# A nanobody against peptidase M56

The target was peptidase M56 from Paenibacillus, possibly a single domain of it: MSINNIPLSKNITEIDLTAYKKNPDFNDKHTKDADHRYFENFLIVYSSSGEIMKLQTLSESEFSSISGHKLQKLEDVKNKLGNHFVDQSYDSAQSLNAIVYYDKINRTKASFVYPHNNKQDQIVVWTILEKY

The starting nanobody, numbered sequentially along its chain like the target: EVQLVESGGGVVQPGGSLRLSCAASGSILPNYVMAWYRQAPGKQRELVALITSSGLTSSADSVKGRFTISRVNAKDTVYLQMNSLRPEDTALYYCYMLQFVEPGYVGYWGQGTLVTVSS

Predicted structure:
């Protein structure tokens, strides 16, 4: 599971971040425990040791899955990743839910945020890969 | 801050059409979702249609085939084309924007525009 072919399992030193266009609207952020880097279509958070902690889409840009498929519809996510997910509220005021796939061995999760205004043609508005 | 201004509401007969517009202004960031919600008297607010900044759309089952959300080349204005209107579409229609504002998300609501469908 990856965003822009970047999996959570890699160290940031294995990634050529110069290959990605920086986001003009957000400055990179250095905190005590992590760096936050903002690119045109995604963000990445990694620790001082270079451990990648979070990847998130900033637009509906191309999302690379295990097989390289674009997972823009919630149905496509379920068809590729199966039905063993938790469906939970993401933002109830905005009618947004997420289906969440847990990897309890590696302590990672993939969240697919979608509007729950219909039962057909539900789209994924954000994808989040993170360690927990 | 973002300001949302809806327009285009009114009174129309069943089977008629209306086009709502929502203009966003202010501190707009490129990664956002815009949507139309509606609230009928005595009912909860419901999501009608949603469009992303890249142009992907979703709509409620109750309006699919009748309502179309779209945006103009200026990415900060969205429309709701409402065709084949029914009395049950009578509601106050709200524009909504959810945008990423580091480190989180902020939602903005318009004031609403009233749509009345009656014979």
């Amino acid at each position: 599971m990856s965003i822009n072919n970047i999996p959570l399992s890699k160290n940031i030193t294995e990634i050529d971040l110069t290959a990605y266009k920086k986001n003009p609207d957000f400055n990179d952020k250095h905190t005590k425990d992590a760096d936050h880097r903002y690119f045109e279509n995604f963000l990445i958070v990694y620790s001082s040791s270079g451990e990648i902690m979070k990847l998130q889409t900033l637009s509906e840009s191309e999302f690379s899955s295990i097989s390289g498929h674009k997972l823009q519809k919630l149905e496509d996510v379920k068809n590729k990743l199966g039905n063993h997910f938790v469906d939970q509220s993401y933002d109830s005021a905005q009618s947004l839910n997420a289906i969440v796939y847990y990897d309890k061995i590696n302590r990672t999760k993939a969240s697919f945020v979608y509007p729950h205004n219909n039962k057909q043609d539900q789209i994924v508005v954000w994808t989040i890969l993170e360690k927990y | 801050e973002v300001q949302l201004v809806e327009s285009g509401g009114g009174v129309v007969q069943p089977g008629g059409s209306l086009r709502l517009s929502c203009a966003a202004s202010g501190s707009i960031l490129p990664n956002y979702v815009m949507a139309w919600y509606r609230q009928a008297p005595g009912k909860q607010r419901e999501l009608v249609a949603l469009i992303t900044s890249s142009g992907l759309t979703s709509s409620a089952d109750s309006v699919k085939g009748r309502f179309t959300i779209s945006r103009v080349n200026a990415k900060d204005t969205v429309y709701l084309q409402m065709n084949s209107l029914r009395p049950e579409d009578t509601a106050l229609y709200y524009c909504y924007m959810l945008q990423f504002v580091e480190p989180g998300y902020v939602g903005y609501w318009g004031q609403g525009t009233l749509v009345t469908v009656s014979s």

All structures and binding effects described here were computed, and none were measured.

## CDR2 and the neighbouring CDR1

Round 1 tried T52L in CDR2, where the threonine lay against target E60 and hydrogen-bonded to it. On this prediction, T52L would make binding no different. The leucine gave up the bond but still touched E60 and reached target I123, while binder N31 met target S59. The added packing may have offset the lost bond. The baseline stayed as it was.

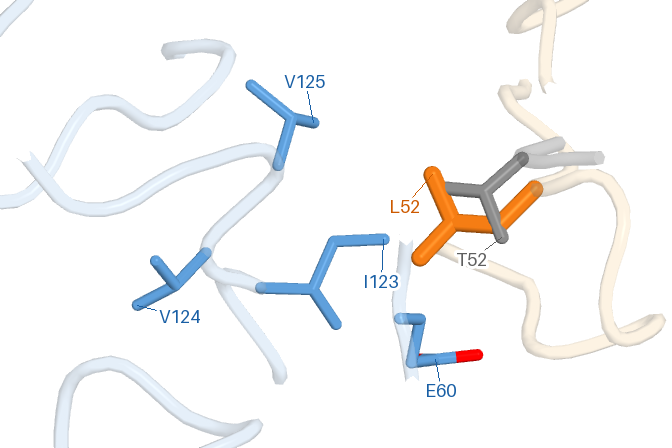
T52L beside target E60, I123, V124 and V125, with the old side chain gray, the new one orange and target residues blue. Only one of the repeated predictions is pictured each time, with dashes for its possible hydrogen bonds; only those that persist from model to model count as bonds in the text.

Round 2 made S59D in CDR2, at a serine whose backbone hydrogen-bonded to target N118. The variant was predicted to bind about equally and was not kept. The aspartate only grazed target N117 and Q120 and the backbone bond was gone, though binder D61 gained contact with Q120. These small shifts perhaps cancelled out.

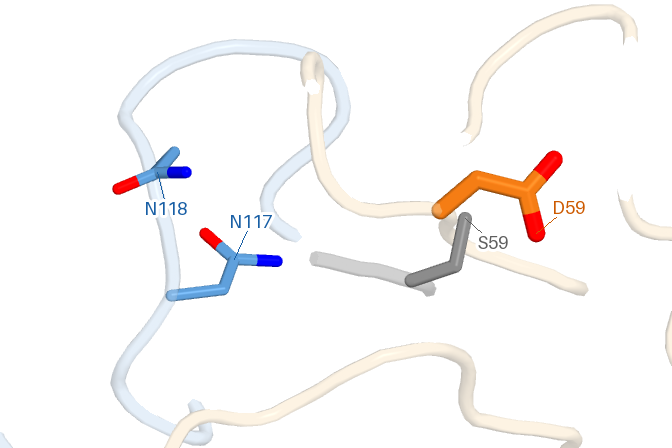
S59D with target N117 and N118.

Round 3 introduced V33E in CDR1, where the valine rested on target V125 and W126. Under V33E, the predicted affinity moved downward, and the edit was dropped. The variant could not be placed reliably, so its contacts were unknown. A carboxylate would plausibly pay to shed its water against these hydrophobic residues and get little back.

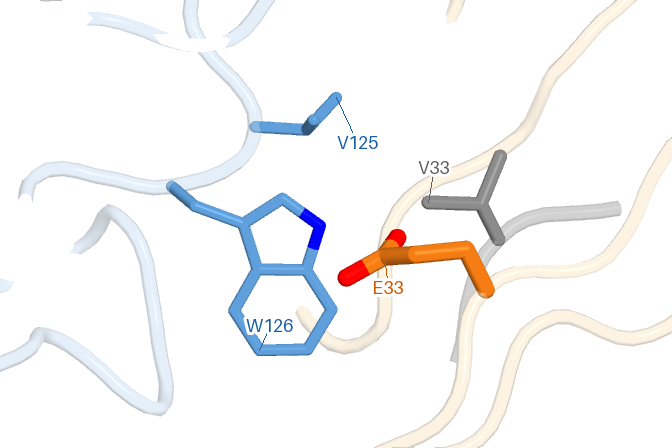
V33E with target V125 and W126.

Round 4 returned to binder S59 and its backbone bond to target N118, this time with S59T. Our calculations indicated that the edit favored complex formation, and it entered the baseline. The bond survived and the neighbours settled in: binder S58 met target P115, binder A60 met target N117, and binder D61 formed a backbone-to-backbone hydrogen bond with N117. Threonine's branched side chain may have steadied this stretch in a way that serine and aspartate did not.

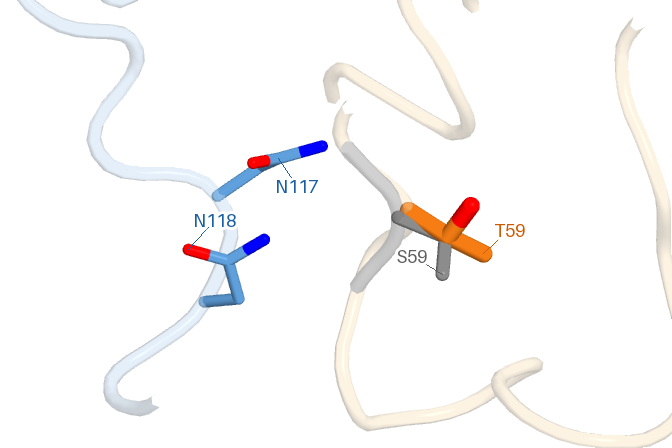
S59T with target N117 and N118.

## CDR3 around target F26

Round 5 tested E102Q in CDR3. The glutamate lay against target F26, K29 and Y38, with a salt bridge to K29 and a hydrogen bond to Y38. Following E102Q, the target was predicted to be held less tightly than by the baseline, which stood. The glutamine kept the aromatic contacts and bonded to the backbone of target N27, but lost both original polar links. Farther off, binder Y37 and L47 let go of target Q94 and S95, despite new contacts from binder L98 and Y105. Since glutamine is nearly the shape of glutamate, the missing charge was the likely cause.

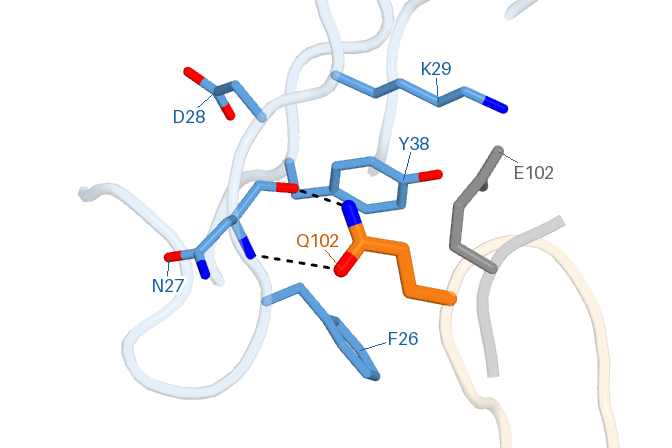
E102Q with target F26, N27, K29 and Y38.

Round 6 made F100M, replacing a CDR3 ring that sat among target F26, L43 and L58. Our model estimated that the edit greatly diminished binding, and it was discarded. No dependable arrangement of the complex emerged. Methionine is also hydrophobic, so I suspect this pocket needed the broad, rigid face of the ring.

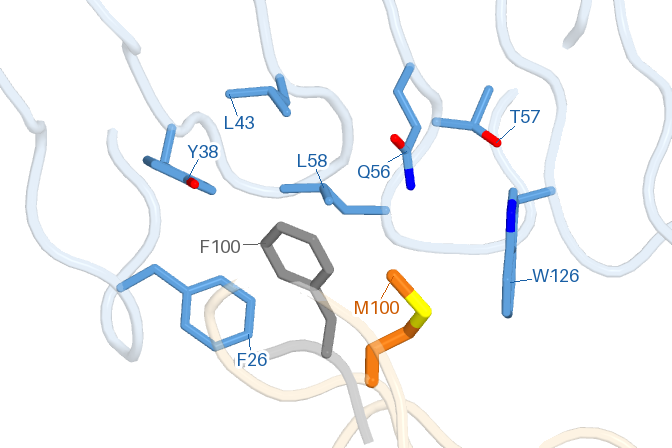
F100M with target F26, L43, L58 and W126.

Round 7 tried E102D, shortening the acid that paired with target K29 and Y38. On this prediction, E102D would leave binding about the same, so the baseline kept glutamate. The aspartate preserved the salt bridge, the hydrogen bond and the contacts with target F26 and Y38. Set beside glutamine, this suggested that charge mattered more than reach.

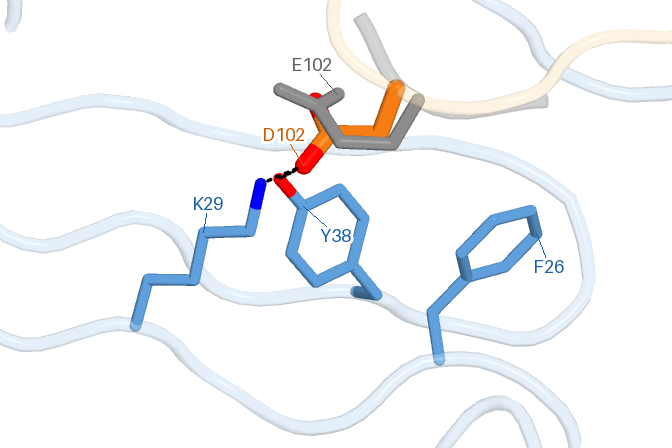
E102D with target F26, K29 and Y38.

## CDR2 near target I123

Round 8 introduced S58F in CDR2. The serine was tucked against target P115 and I123 and hydrogen-bonded to target N117 and N118. The variant was predicted to bind worse and was set aside. The phenylalanine found no lasting contact and the binder shifted, separating its Y37 and L47 from target Q94 and S95, although its L98 gained target L96. The ring could not replace the hydroxyl's bonds and was likely too bulky for the site.

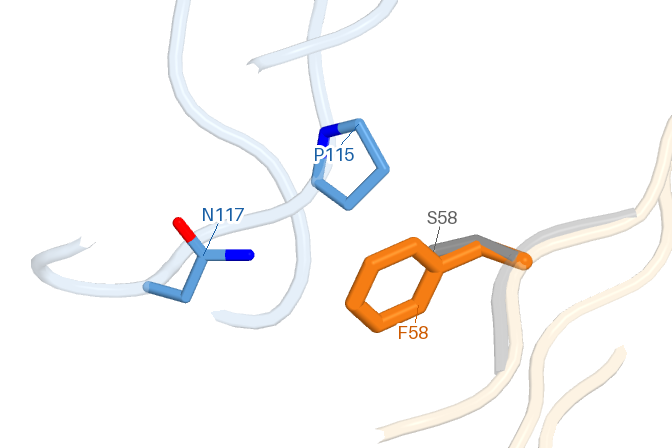
S58F with target P115 and N117, the old binder superimposed on the new pose.

Round 9 made L56V, at a CDR2 leucine that leaned on target I123 in this baseline. Under L56V, the computed affinity fell, so leucine stayed. The variant's placement was too uncertain to read contacts from. Valine is shorter and branches closer to the backbone, so it may have been unable to reach the same surface.

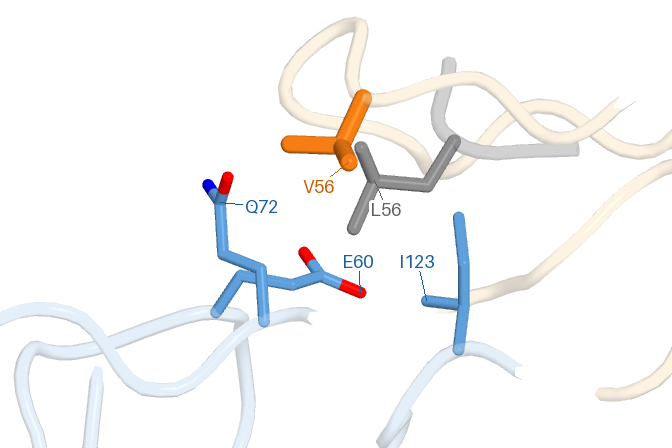
L56V with target E60, Q72 and I123.

## CDR1 and CDR3

Round 10 tested P30R in CDR1, where the proline only brushed target D25. Our calculations indicated that the edit favored complex formation, and it joined S59T in the baseline. The arginine lay along target P24 and formed a salt bridge with target E40, while its backbone hydrogen-bonded to D25. A long, positive side chain probably suited this acidic patch, and replacing proline also provided a backbone NH.

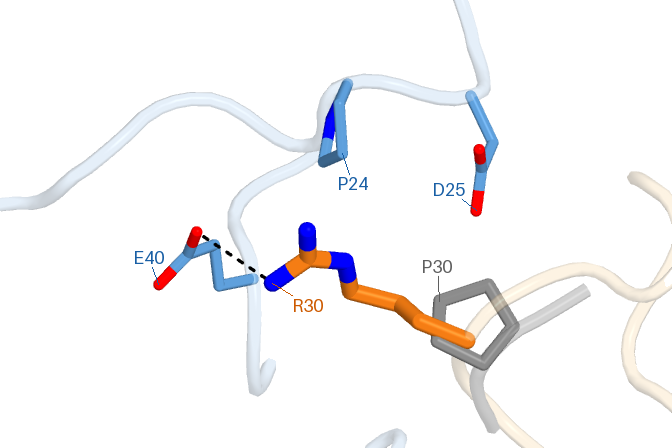
P30R with target P24, D25 and E40.

Round 11 tried L98I in CDR3, at a leucine resting on target W126. Following L98I, the target was expected to be held more weakly than by the baseline, and the edit was not retained. Yet the isoleucine touched both W126 and target L96, binder V33 gained target V125, and binder Y96 bonded to the backbone of target Q94. The contacts did not explain the loss.

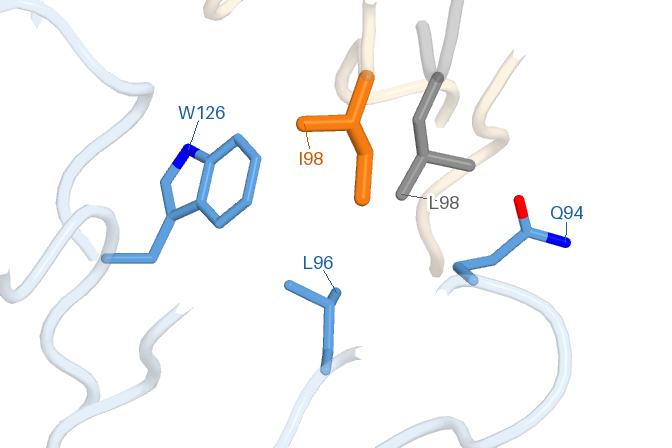
L98I with target Q94, L96 and W126.

Round 12 made E102M, replacing the glutamate that bridged to target K29 and hydrogen-bonded to target Y38. Our model estimated that the edit sharply diminished binding, and it was rejected. The methionine touched target F26, Y38 and L43 but made neither polar link. Binder Y105 also lost its hydrogen bond to target Q56, and binder N31 switched its bond from target S59 to the backbone of target L58. Extra hydrophobic contact apparently could not replace the carboxylate.

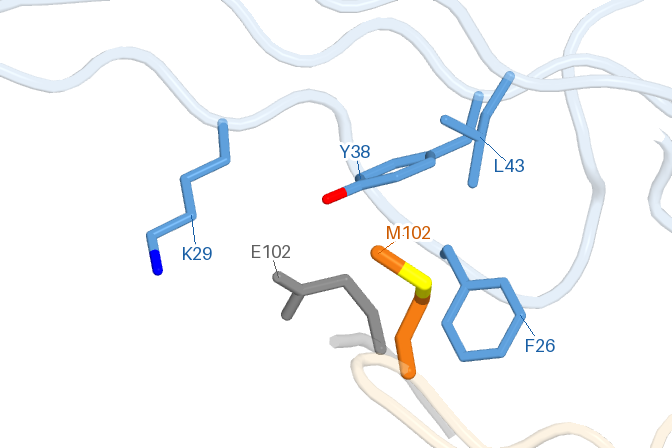
E102M with target F26, K29, Y38 and L43.

Round 13 put E102L at the same acid, the partner of target K29 and Y38. On this prediction, E102L would make binding much weaker, so the baseline was unchanged. The leucine kept only the contacts with target F26 and Y38. Binder N31 switched partners as before, and binder S58 and D61 gained contacts with target D121 and Q120. The series pointed to a need for charge: aspartate held level, neutral but polar glutamine lost ground, and the hydrophobic residues lost far more.

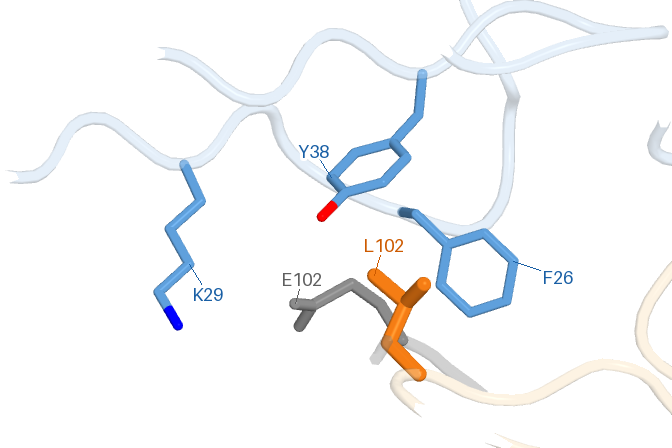
E102L with target F26, K29 and Y38.

Round 14 introduced L29F in CDR1, where the leucine lay against target D25 and F26. The variant was predicted to bind better, and it became the baseline. The phenylalanine itself made no persistent contact with the target. Instead the pose shifted, bringing binder V2 onto target D25 and binder S27 and I28 onto target P24, while binder R30 lost its links to P24, D25 and E40. The ring may have acted indirectly by reshaping CDR1, though the contacts alone did not show why this exchange was favorable.

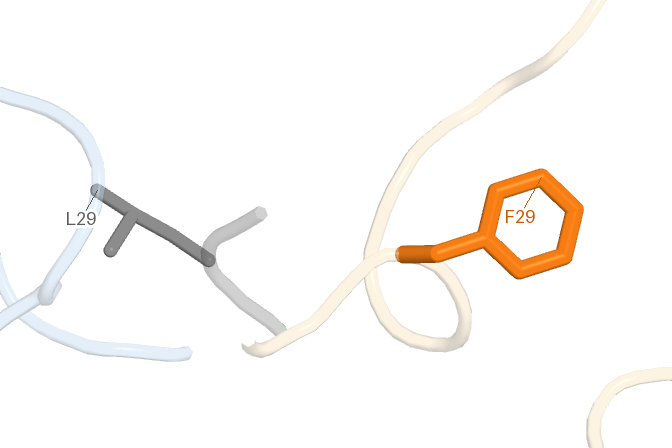
L29F with the old binder superimposed on the new pose and no target residue near enough to draw.

Round 15 tested P103Q, at a CDR3 proline resting on target Y90. Under P103Q, the predicted affinity did not appreciably move, and proline was retained. The glutamine traded Y90 for a hydrogen bond to target K29, while binder V2 and V33 lost contact with target D25 and S59, respectively. The new bond may have roughly balanced the lost packing.

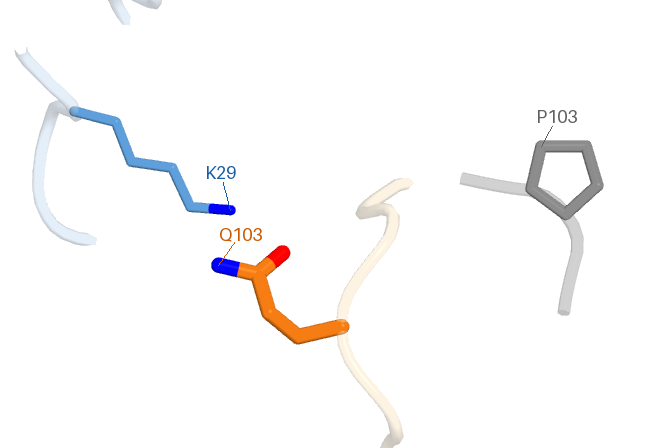
P103Q with target K29, the old binder superimposed on the new pose.

## The whole interface

The best design carried L29F/P30R/S59T. It was predicted to bind far better than the starting nanobody, with a confidently modelled interface.

Its sequence: EVQLVESGGGVVQPGGSLRLSCAASGSIFRNYVMAWYRQAPGKQRELVALITSSGLTSTADSVKGRFTISRVNAKDTVYLQMNSLRPEDTALYYCYMLQFVEPGYVGYWGQGTLVTVSS

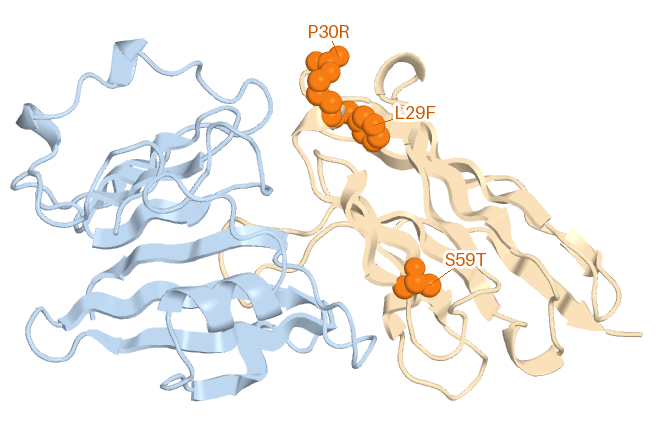
The final complex, with the target pale blue, the binder pale orange and the side chains that differ from the start as orange spheres.

The predictions favored a hydrophobic centre: binder F100 among target F26, L43, L58 and W126, binder L98 on W126, and binder V33 on target V125. In CDR2 they favored leucine at 56, a small hydrogen-bonding serine at 58, and threonine at 59, with its backbone bonded to target N118. Binder positions 52 and 103 each tolerated the alternative tried.

In CDR1, they favored phenylalanine at 29 and arginine at 30, although neither was among the final contacts, and the arginine was not retested after the pose shifted. At binder position 102 they favored an acid of either length near target K29 and Y38, with the similar caveat that all those comparisons preceded the shift and E102 was not a final contact.

The changes to avoid, on these predictions, were above all a hydrophobic residue at binder position 102 or methionine at 100. Also disfavored were glutamine at 102, an acid at 33, a bulky ring at 58, and the seemingly mild L56V and L98I.